Nanobody mutations at a basic surface of a bacterial resolvase

An arginine projecting from a helix was the most distinctive residue of this site on the N-terminal domain of a bacterial resolvase, meeting hydrophobic, polar and acidic side chains of the starting nanobody. No experimental data were involved, and all structures and binding effects were predicted by computation.

Target sequence: MFRAGLYARVSTDDQQTMPLQIRALREYTVRRGWMIALQVKEIGSGASERQLREKLLEAARRREIDVVLVWRLDRWGRSVADLLATLQELEHLGVGFVSLTEALDL

Starting nanobody: QVQLVESGGGLVQAGGSLRLSCAASRSDISFDLMGWYRQAPGKQRELVADIMSDGSTLYADSVKGRFTIARDNAKNTAYLQMNSLKPEDTAVYYCNADPARDPDGDLWGQGTQVTVSS

In silico complex, binder last:
């Protein structure tokens, strides 16, 4: 069974939308018959450090997940450089990356 | 400290029904999500059903049309009505809940055995 790590992030001003992200991510995972192995929720302001995102990267390094699933790319990456670096690491580890709203499946 | 207590498991013949309950030990805590997972011997744990605080539900394809999840927010309790049970439904069923304001993550019950005989 394919193991998914779900990452949801909202700003402090937009916390009421967190359940919408979580439902979308969980529904996508279940529709594919994937296991929800890890779900991380992060509330941050602006470009603040994504400390809880690191839990998913550690799970990938430990071979505990097969794919990372996010709502949008900007939920995951705080800059283009950050996005590219983390996606390259996931590719090296053989862990997929899916963004729902960009229809991206790497 | 919050605990989730499952009840309602047991042995049933194929085609039968069971109703699982999961009650939180405190009523003053809000949960964004309550749900049920199951794990059969030698298999990975899988989602069976969940329900958000707004009442929206999600079901695994294998149980759609047979299982119904509901919650009573006043009692902090979730229910899983399992109808038309099959031997493939045999597993330990775990209650899972995601507190709205707990940064330490979600909670799990100890599990209740459901056994469906042919």
């Amino acid at each position: 069974m394919f193991r998914a790590g779900l990452y949801a992030r909202v700003s402090t001003d937009d916390q009421q939308t967190m359940p919408l992200q979580i439902r979308a991510l969980r529904e996508y995972t279940v529709r594919r018959g994937w296991m929800i192995a890890l779900q991380v929720k992060e509330i941050g302001s602006g470009a603040s450090e994504r400390q809880l995102r690191e839990k998913l990267l550690e799970a990938a390094r430990r071979r505990e997940i097969d794919v990372v699933l996010v709502w949008r790319l900007d939920r995951w990456g705080r800059s283009v450089a950050d996005l590219l670096a983390t996606l390259q690491e996931l590719e090296h580890l053989g862990v997929g990356f899916v963004s729902l709203t960009e229809a991206l499946d790497l | 400290q919050v605990q989730l207590v499952e009840s309602g498991g047991g042995l049933v013949q194929a085609g039968g029904s069971l109703r699982l309950s999961c009650a939180a030990s405190r009523s003053d805590i809000s949960f964004d999500l309550m749900g049920w997972y199951r794990q059969a011997p030698g298999k990975q744990r899988e989602l069976v059903a969940d329900i958000m605080s707004d009442g929206s539900t999600l079901y695994a394809d294998s149980v759609k049309g047979r299982f119904t999840i509901a919650r009573d927010n006043a009692k902090n309790t979730a229910y899983l009505q399992m109808n038309s049970l099959k031997p493939e439904d045999t597993a330990v069923y775990y209650c899972n809940a995601d507190p709205a304001r707990d940064p330490d993550g979600d909670l799990w019950g100890q599990g209740t055995q459901v056994t469906v005989s042919s």

Numbering ran sequentially along each chain, and all mutations were in the binder. The arginine, target R26, lay against binder L33 and L58, hydrogen-bonded to Y37 and formed a salt bridge with D50. Binder M52 covered target P19 and R23, while binder D32 and D98 paired with K41 on a target strand. Each mutant was compared with the parent sequence, the best design up to that point.

The first mutant, D102S with G105S in CDR3, was predicted to be advantageous. Neither position had held a steady contact, but S102 now made a backbone hydrogen bond to target K41, while S105 stayed free. Binder D32 exchanged its salt bridge with target K41 for contact with P19. Both serines were carried forward, their separate contributions unresolved.

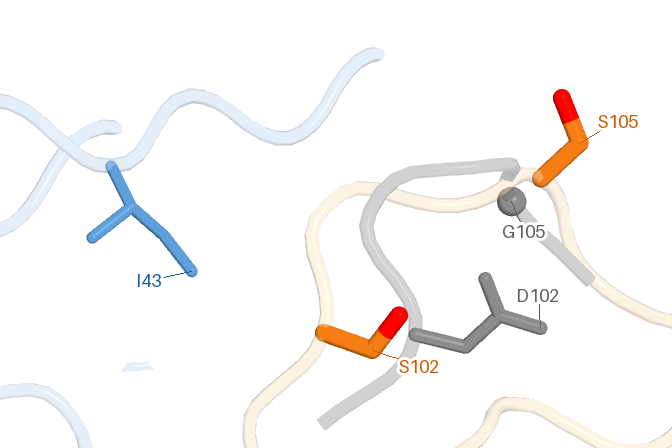
D102S and G105S near target I43, with the old binder overlaid on the new pose, old side chains gray, new ones orange and target residues blue. Here and below, any dashes link polar atoms that lie close in one sampled model; some don't hold up in repeat predictions, and the text doesn't count them.

Combining D50Q in CDR2 with S102H and D104E in CDR3 gave a large predicted loss, and the mutant could not be placed reliably. In the parent sequence, D50 bridged target R23 and R26, while S102 bonded to target K41 and D104 grazed it. Neutralizing an acid between two arginines was one plausible cause.

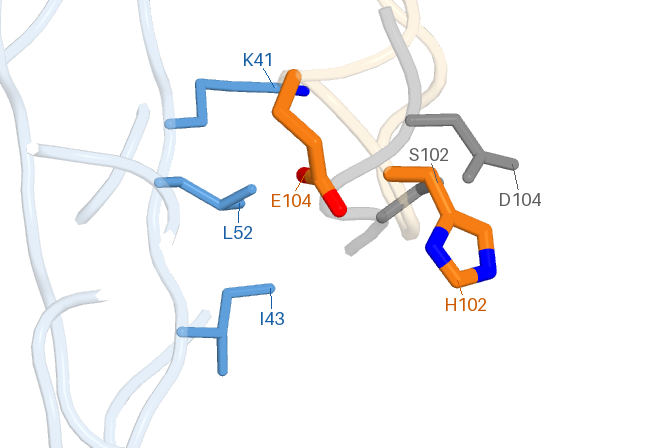
S102H and D104E overlaid on the earlier pose, with target K41, I43 and L52.

M52S in CDR2 and R101S in CDR3 were together predicted to be severely damaging. No dependable binding geometry emerged. R101 had only brushed the target, whereas M52 had covered target P19 and R23, a surface that serine may have left exposed.

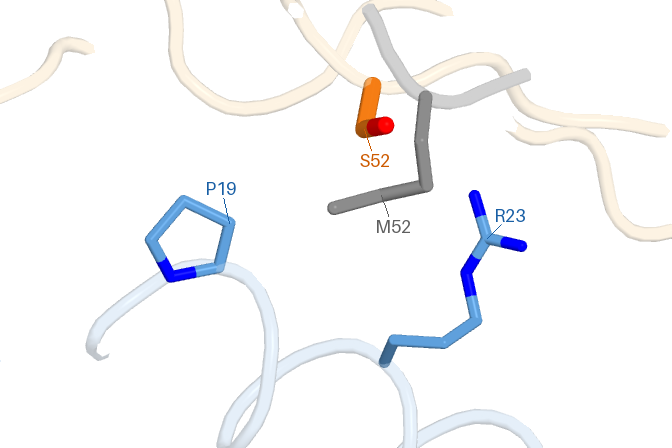
M52S beside target P19 and R23.

The mutant carrying L33D in CDR1 and I51D in CDR2 greatly underperformed in silico, and its position on the target was uncertain. L33 had rested against target R26, and I51 had skimmed target R23. Although acids can pair with arginine, they probably could not replace these hydrophobic side chains.

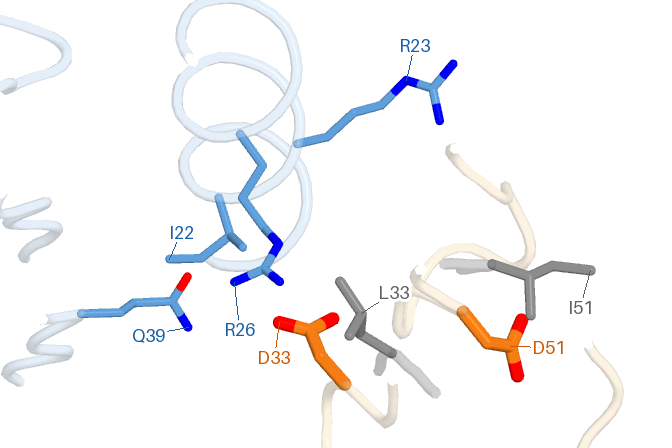
L33D and I51D with target I22, R23, R26 and Q39.

A predicted loss followed Y59A in CDR2 with D98Y in CDR3. Position 59 remained marginal to target V30. Y98 lay against target P19, I22 and K41 but could not keep the aspartate's salt bridge to K41. The nanobody shifted, and its new contacts apparently did not offset the loss of that bridge, the L33 contact and the S102 hydrogen bond.

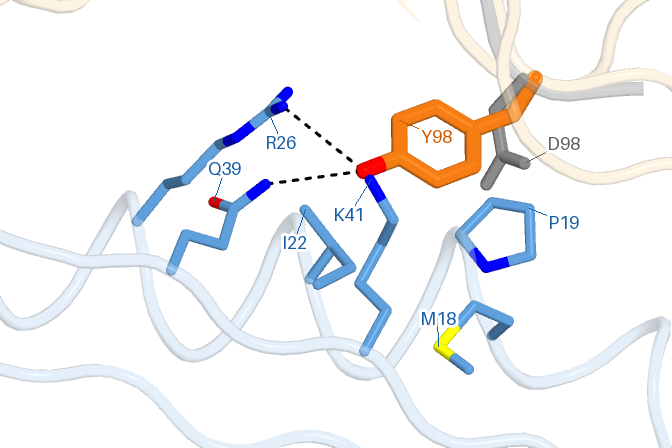
D98Y with target M18, P19, I22, R26, Q39 and K41, the old binder overlaid on the new pose.

Pairing L58H in CDR2 with S102W was predicted to be highly damaging, leaving no credible complex. L58 had stretched across target R23, R26, E27 and V30, and S102 had bonded to target K41. Either a more polar residue on the helix or a bulky indole beside the strand could have been responsible.

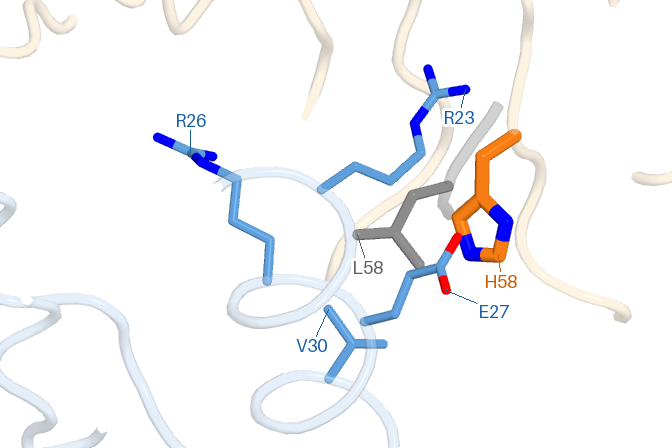
L58H against target R23, R26, E27 and V30.

D32M in CDR1, together with L58A and R101H, produced a large predicted loss without a settled pose. D32 had contacted target P19, and R101 had been peripheral. Alanine presumably could not span the helix as L58 had, although that mutation was not isolated.

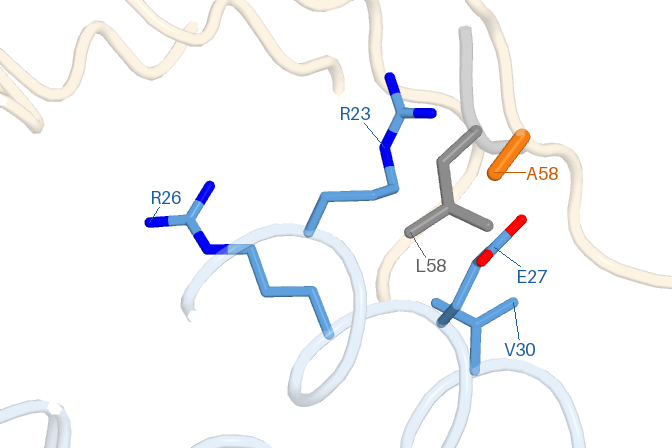
L58A against target R23, R26, E27 and V30.

With L33H and the CDR2 mutation T57S, the nanobody underperformed badly in silico. H33 still met target R26, but position 57 lost its faint contact with target R23. Binder D50 and S56 also lost their bonds to that arginine, and binder M52 left target P19, suggesting a wider loosening of CDR2.

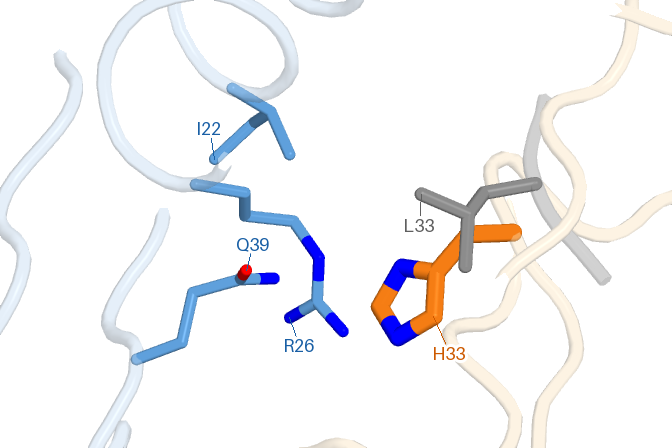
L33H with target I22, R26 and Q39.

I51Y with D98W was predicted to be strongly damaging. Y51 made no steady contact, while W98 spread over target I22, Q39, V40 and K41. Binder D32 regained its pairing with target K41, but the position 98 salt bridge and the S102 hydrogen bond disappeared. Aromatic bulk again seemed a poor substitute for charge.

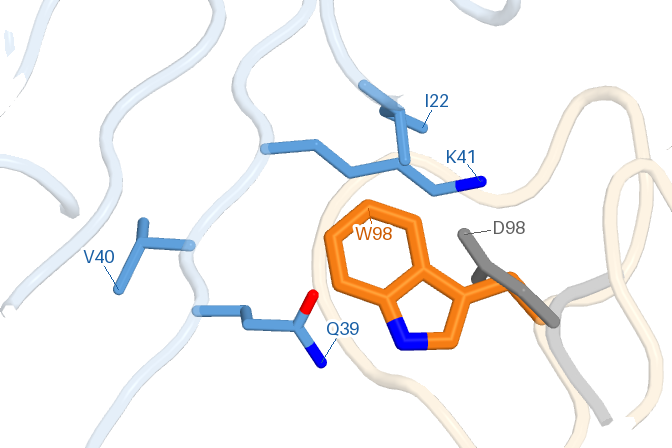
D98W over target I22, Q39, V40 and K41.

L33E and S102D brought a large predicted loss, and no trustworthy pose was found. The mutations put acids in place of the leucine against target R26 and the serine bonded to target K41. Every mutant with a polar replacement for L33 had now fared poorly, hinting at a need for nonpolar surface there.

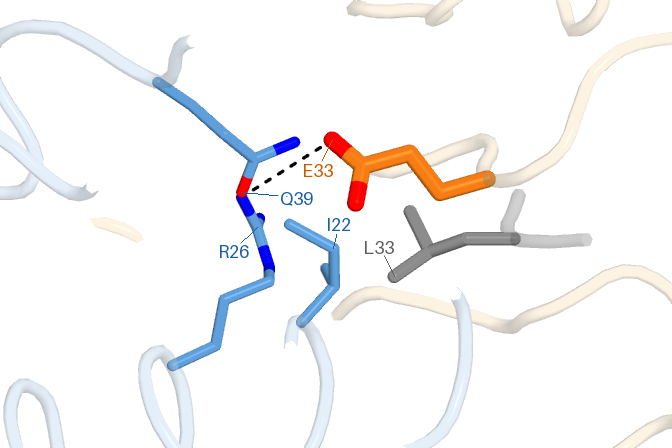
L33E with target I22, R26 and Q39.

The CDR2 pair I51D and T57E underperformed in silico. Both positions lost their light contact with target R23, which also parted from binder D50 and S56. The loss was milder than when I51D accompanied L33D, implying that L33D had contributed to that earlier result.

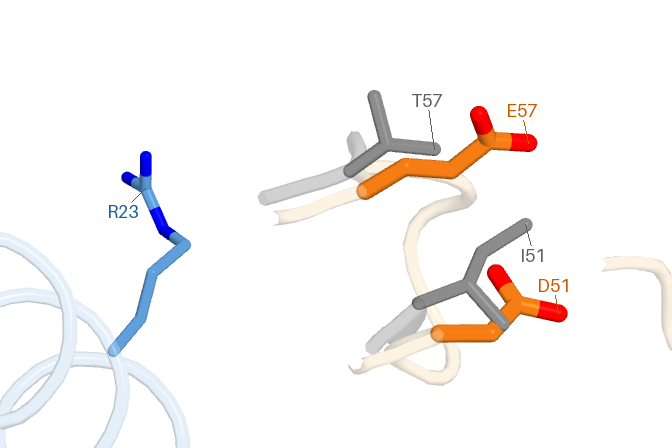
T57E and I51D near target R23.

For D50Y with D98A, the predicted loss was large, and the complex could not be modelled with confidence. These aspartates had formed salt bridges with target R23, R26 and K41, so their removal probably weakened charge pairing on helix and strand at once.

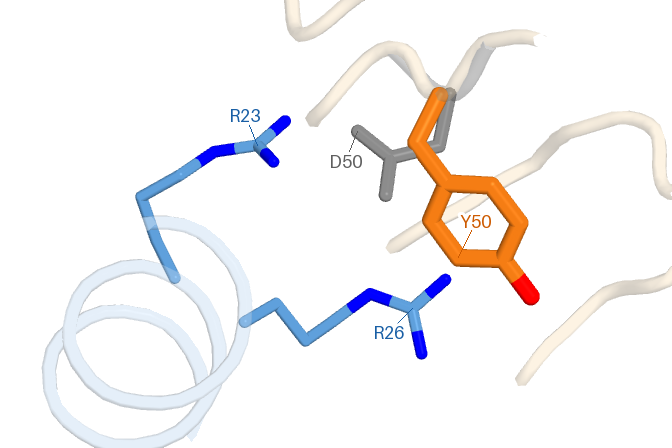
D50Y overlaid on the earlier pose, with target R23 and R26.

The consecutive CDR3 mutations R101S, S102Q and P103E were predicted to be damaging. S101 remained peripheral, Q102 kept the backbone hydrogen bond to target K41, and E103 retained proline's contact with target I43 while reaching target L52. These contacts did not explain the result.

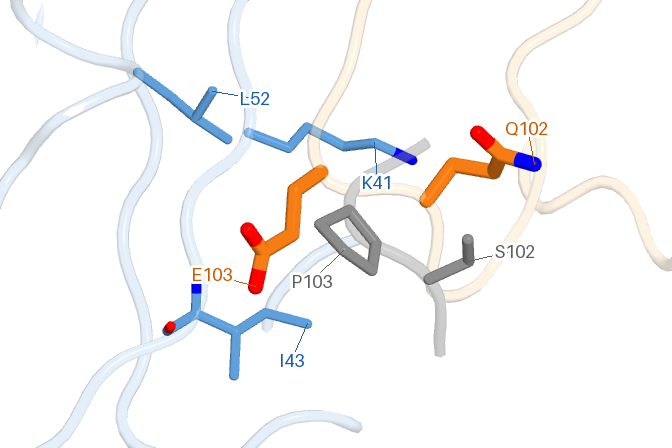
P103E and S102Q with target K41, I43 and L52.

L33F combined with M52A outperformed the parent sequence in silico. Where leucine had met only target R26, phenylalanine covered P19, I22, R23 and R26, while binder A52 just grazed R23. The ring appeared to take over the surface vacated by methionine, which could explain why a small residue at 52 fared better here than in the M52S mutant. Target R26 lost its hydrogen bond with binder Y37 but gained a salt bridge with D98. Both mutations were retained.

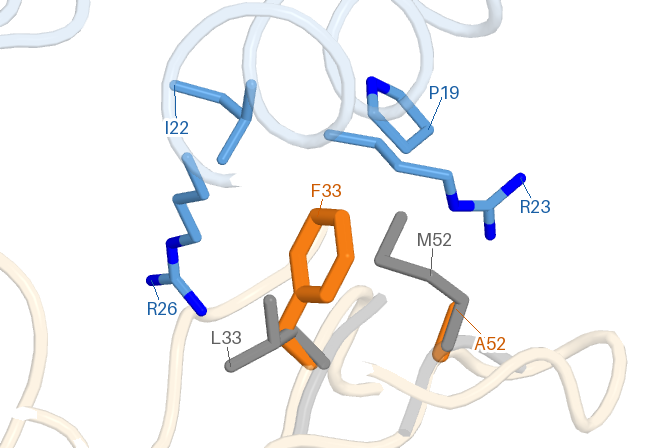
L33F and M52A with target P19, I22, R23 and R26.

A52L with P99N in CDR3 was predicted to be tolerated, leaving the parent sequence unchanged. The leucine only skimmed target P19 and R23, and N99 preserved the backbone hydrogen bond to target K41. New contacts from binder A100 and S105, accompanied by looser contact at D98, brought no net benefit.

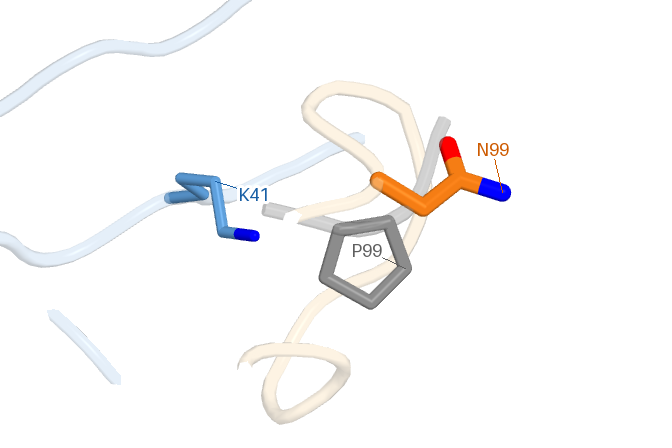
P99N beside target K41.

D28N in CDR1 with S102D was neutral in silico and was not adopted. Position 28 had no steady contact before or after, and D102 merely brushed target K41. The S102 hydrogen bond therefore seemed dispensable in this background.

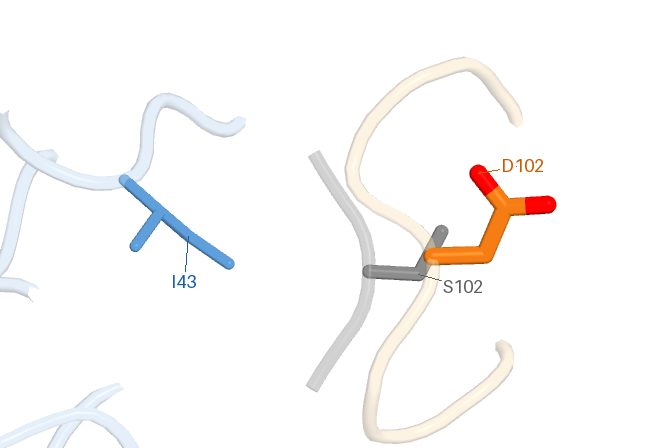
S102D near target I43.

D28N with P103S and D104E yielded a predicted gain, and all three were kept. N28 stayed free and E104 remained marginal to target K41. Proline's nonpolar contact with target I43 became a hydrogen bond from S103 to that residue's backbone. Binder D61 gained a salt bridge with target R31, while binder L58 left target V30. The new polar bonds may have helped, but no single mutation could be credited.

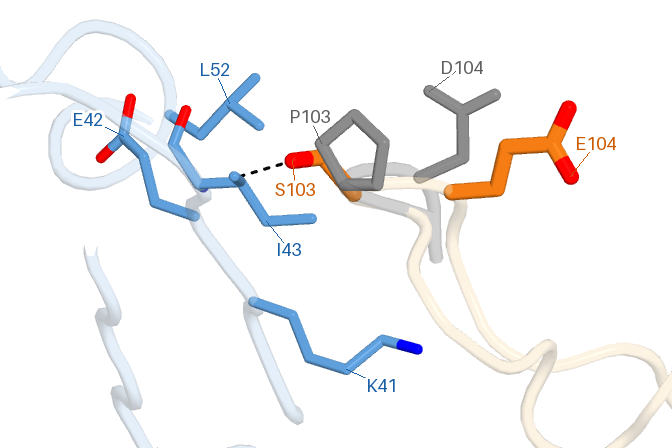
P103S and D104E with target K41, E42, I43 and L52.

This mutant was the best overall and far outperformed the starting nanobody in silico, with a confidently modelled interface. It carried D28N, L33F, M52A, D102S, P103S, D104E and G105S.

Final sequence: QVQLVESGGGLVQAGGSLRLSCAASRSNISFDFMGWYRQAPGKQRELVADIASDGSTLYADSVKGRFTIARDNAKNTAYLQMNSLKPEDTAVYYCNADPARSSESDLWGQGTQVTVSS

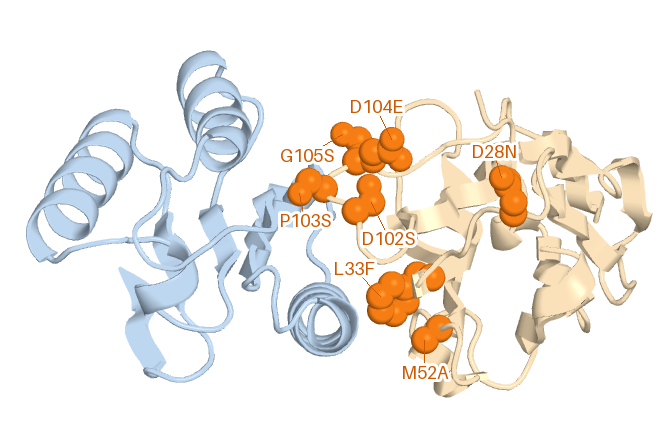
The final complex, with the target pale blue, the binder pale orange and side chains differing from the start as orange spheres.

The predictions favored a binder that combined well-placed acids with hydrophobic cover for the target helix. Binder D50 paired with target R23 and R26, D98 with target R26 and K41, D106 with target R26, and D61 with target R31. The helix was best covered by phenylalanine at binder position 33, accompanied by alanine at 52, and by leucine at 58. Along the strand, the favored CDR3 made backbone-mediated hydrogen bonds to target K41 and I43 through binder P99, S102 and S103. Although mutations were always tested in combination, the predictions argued against polar residues at binder position 33, small or polar ones at 58, replacement of I51, and giving up the acids at 50 or 98.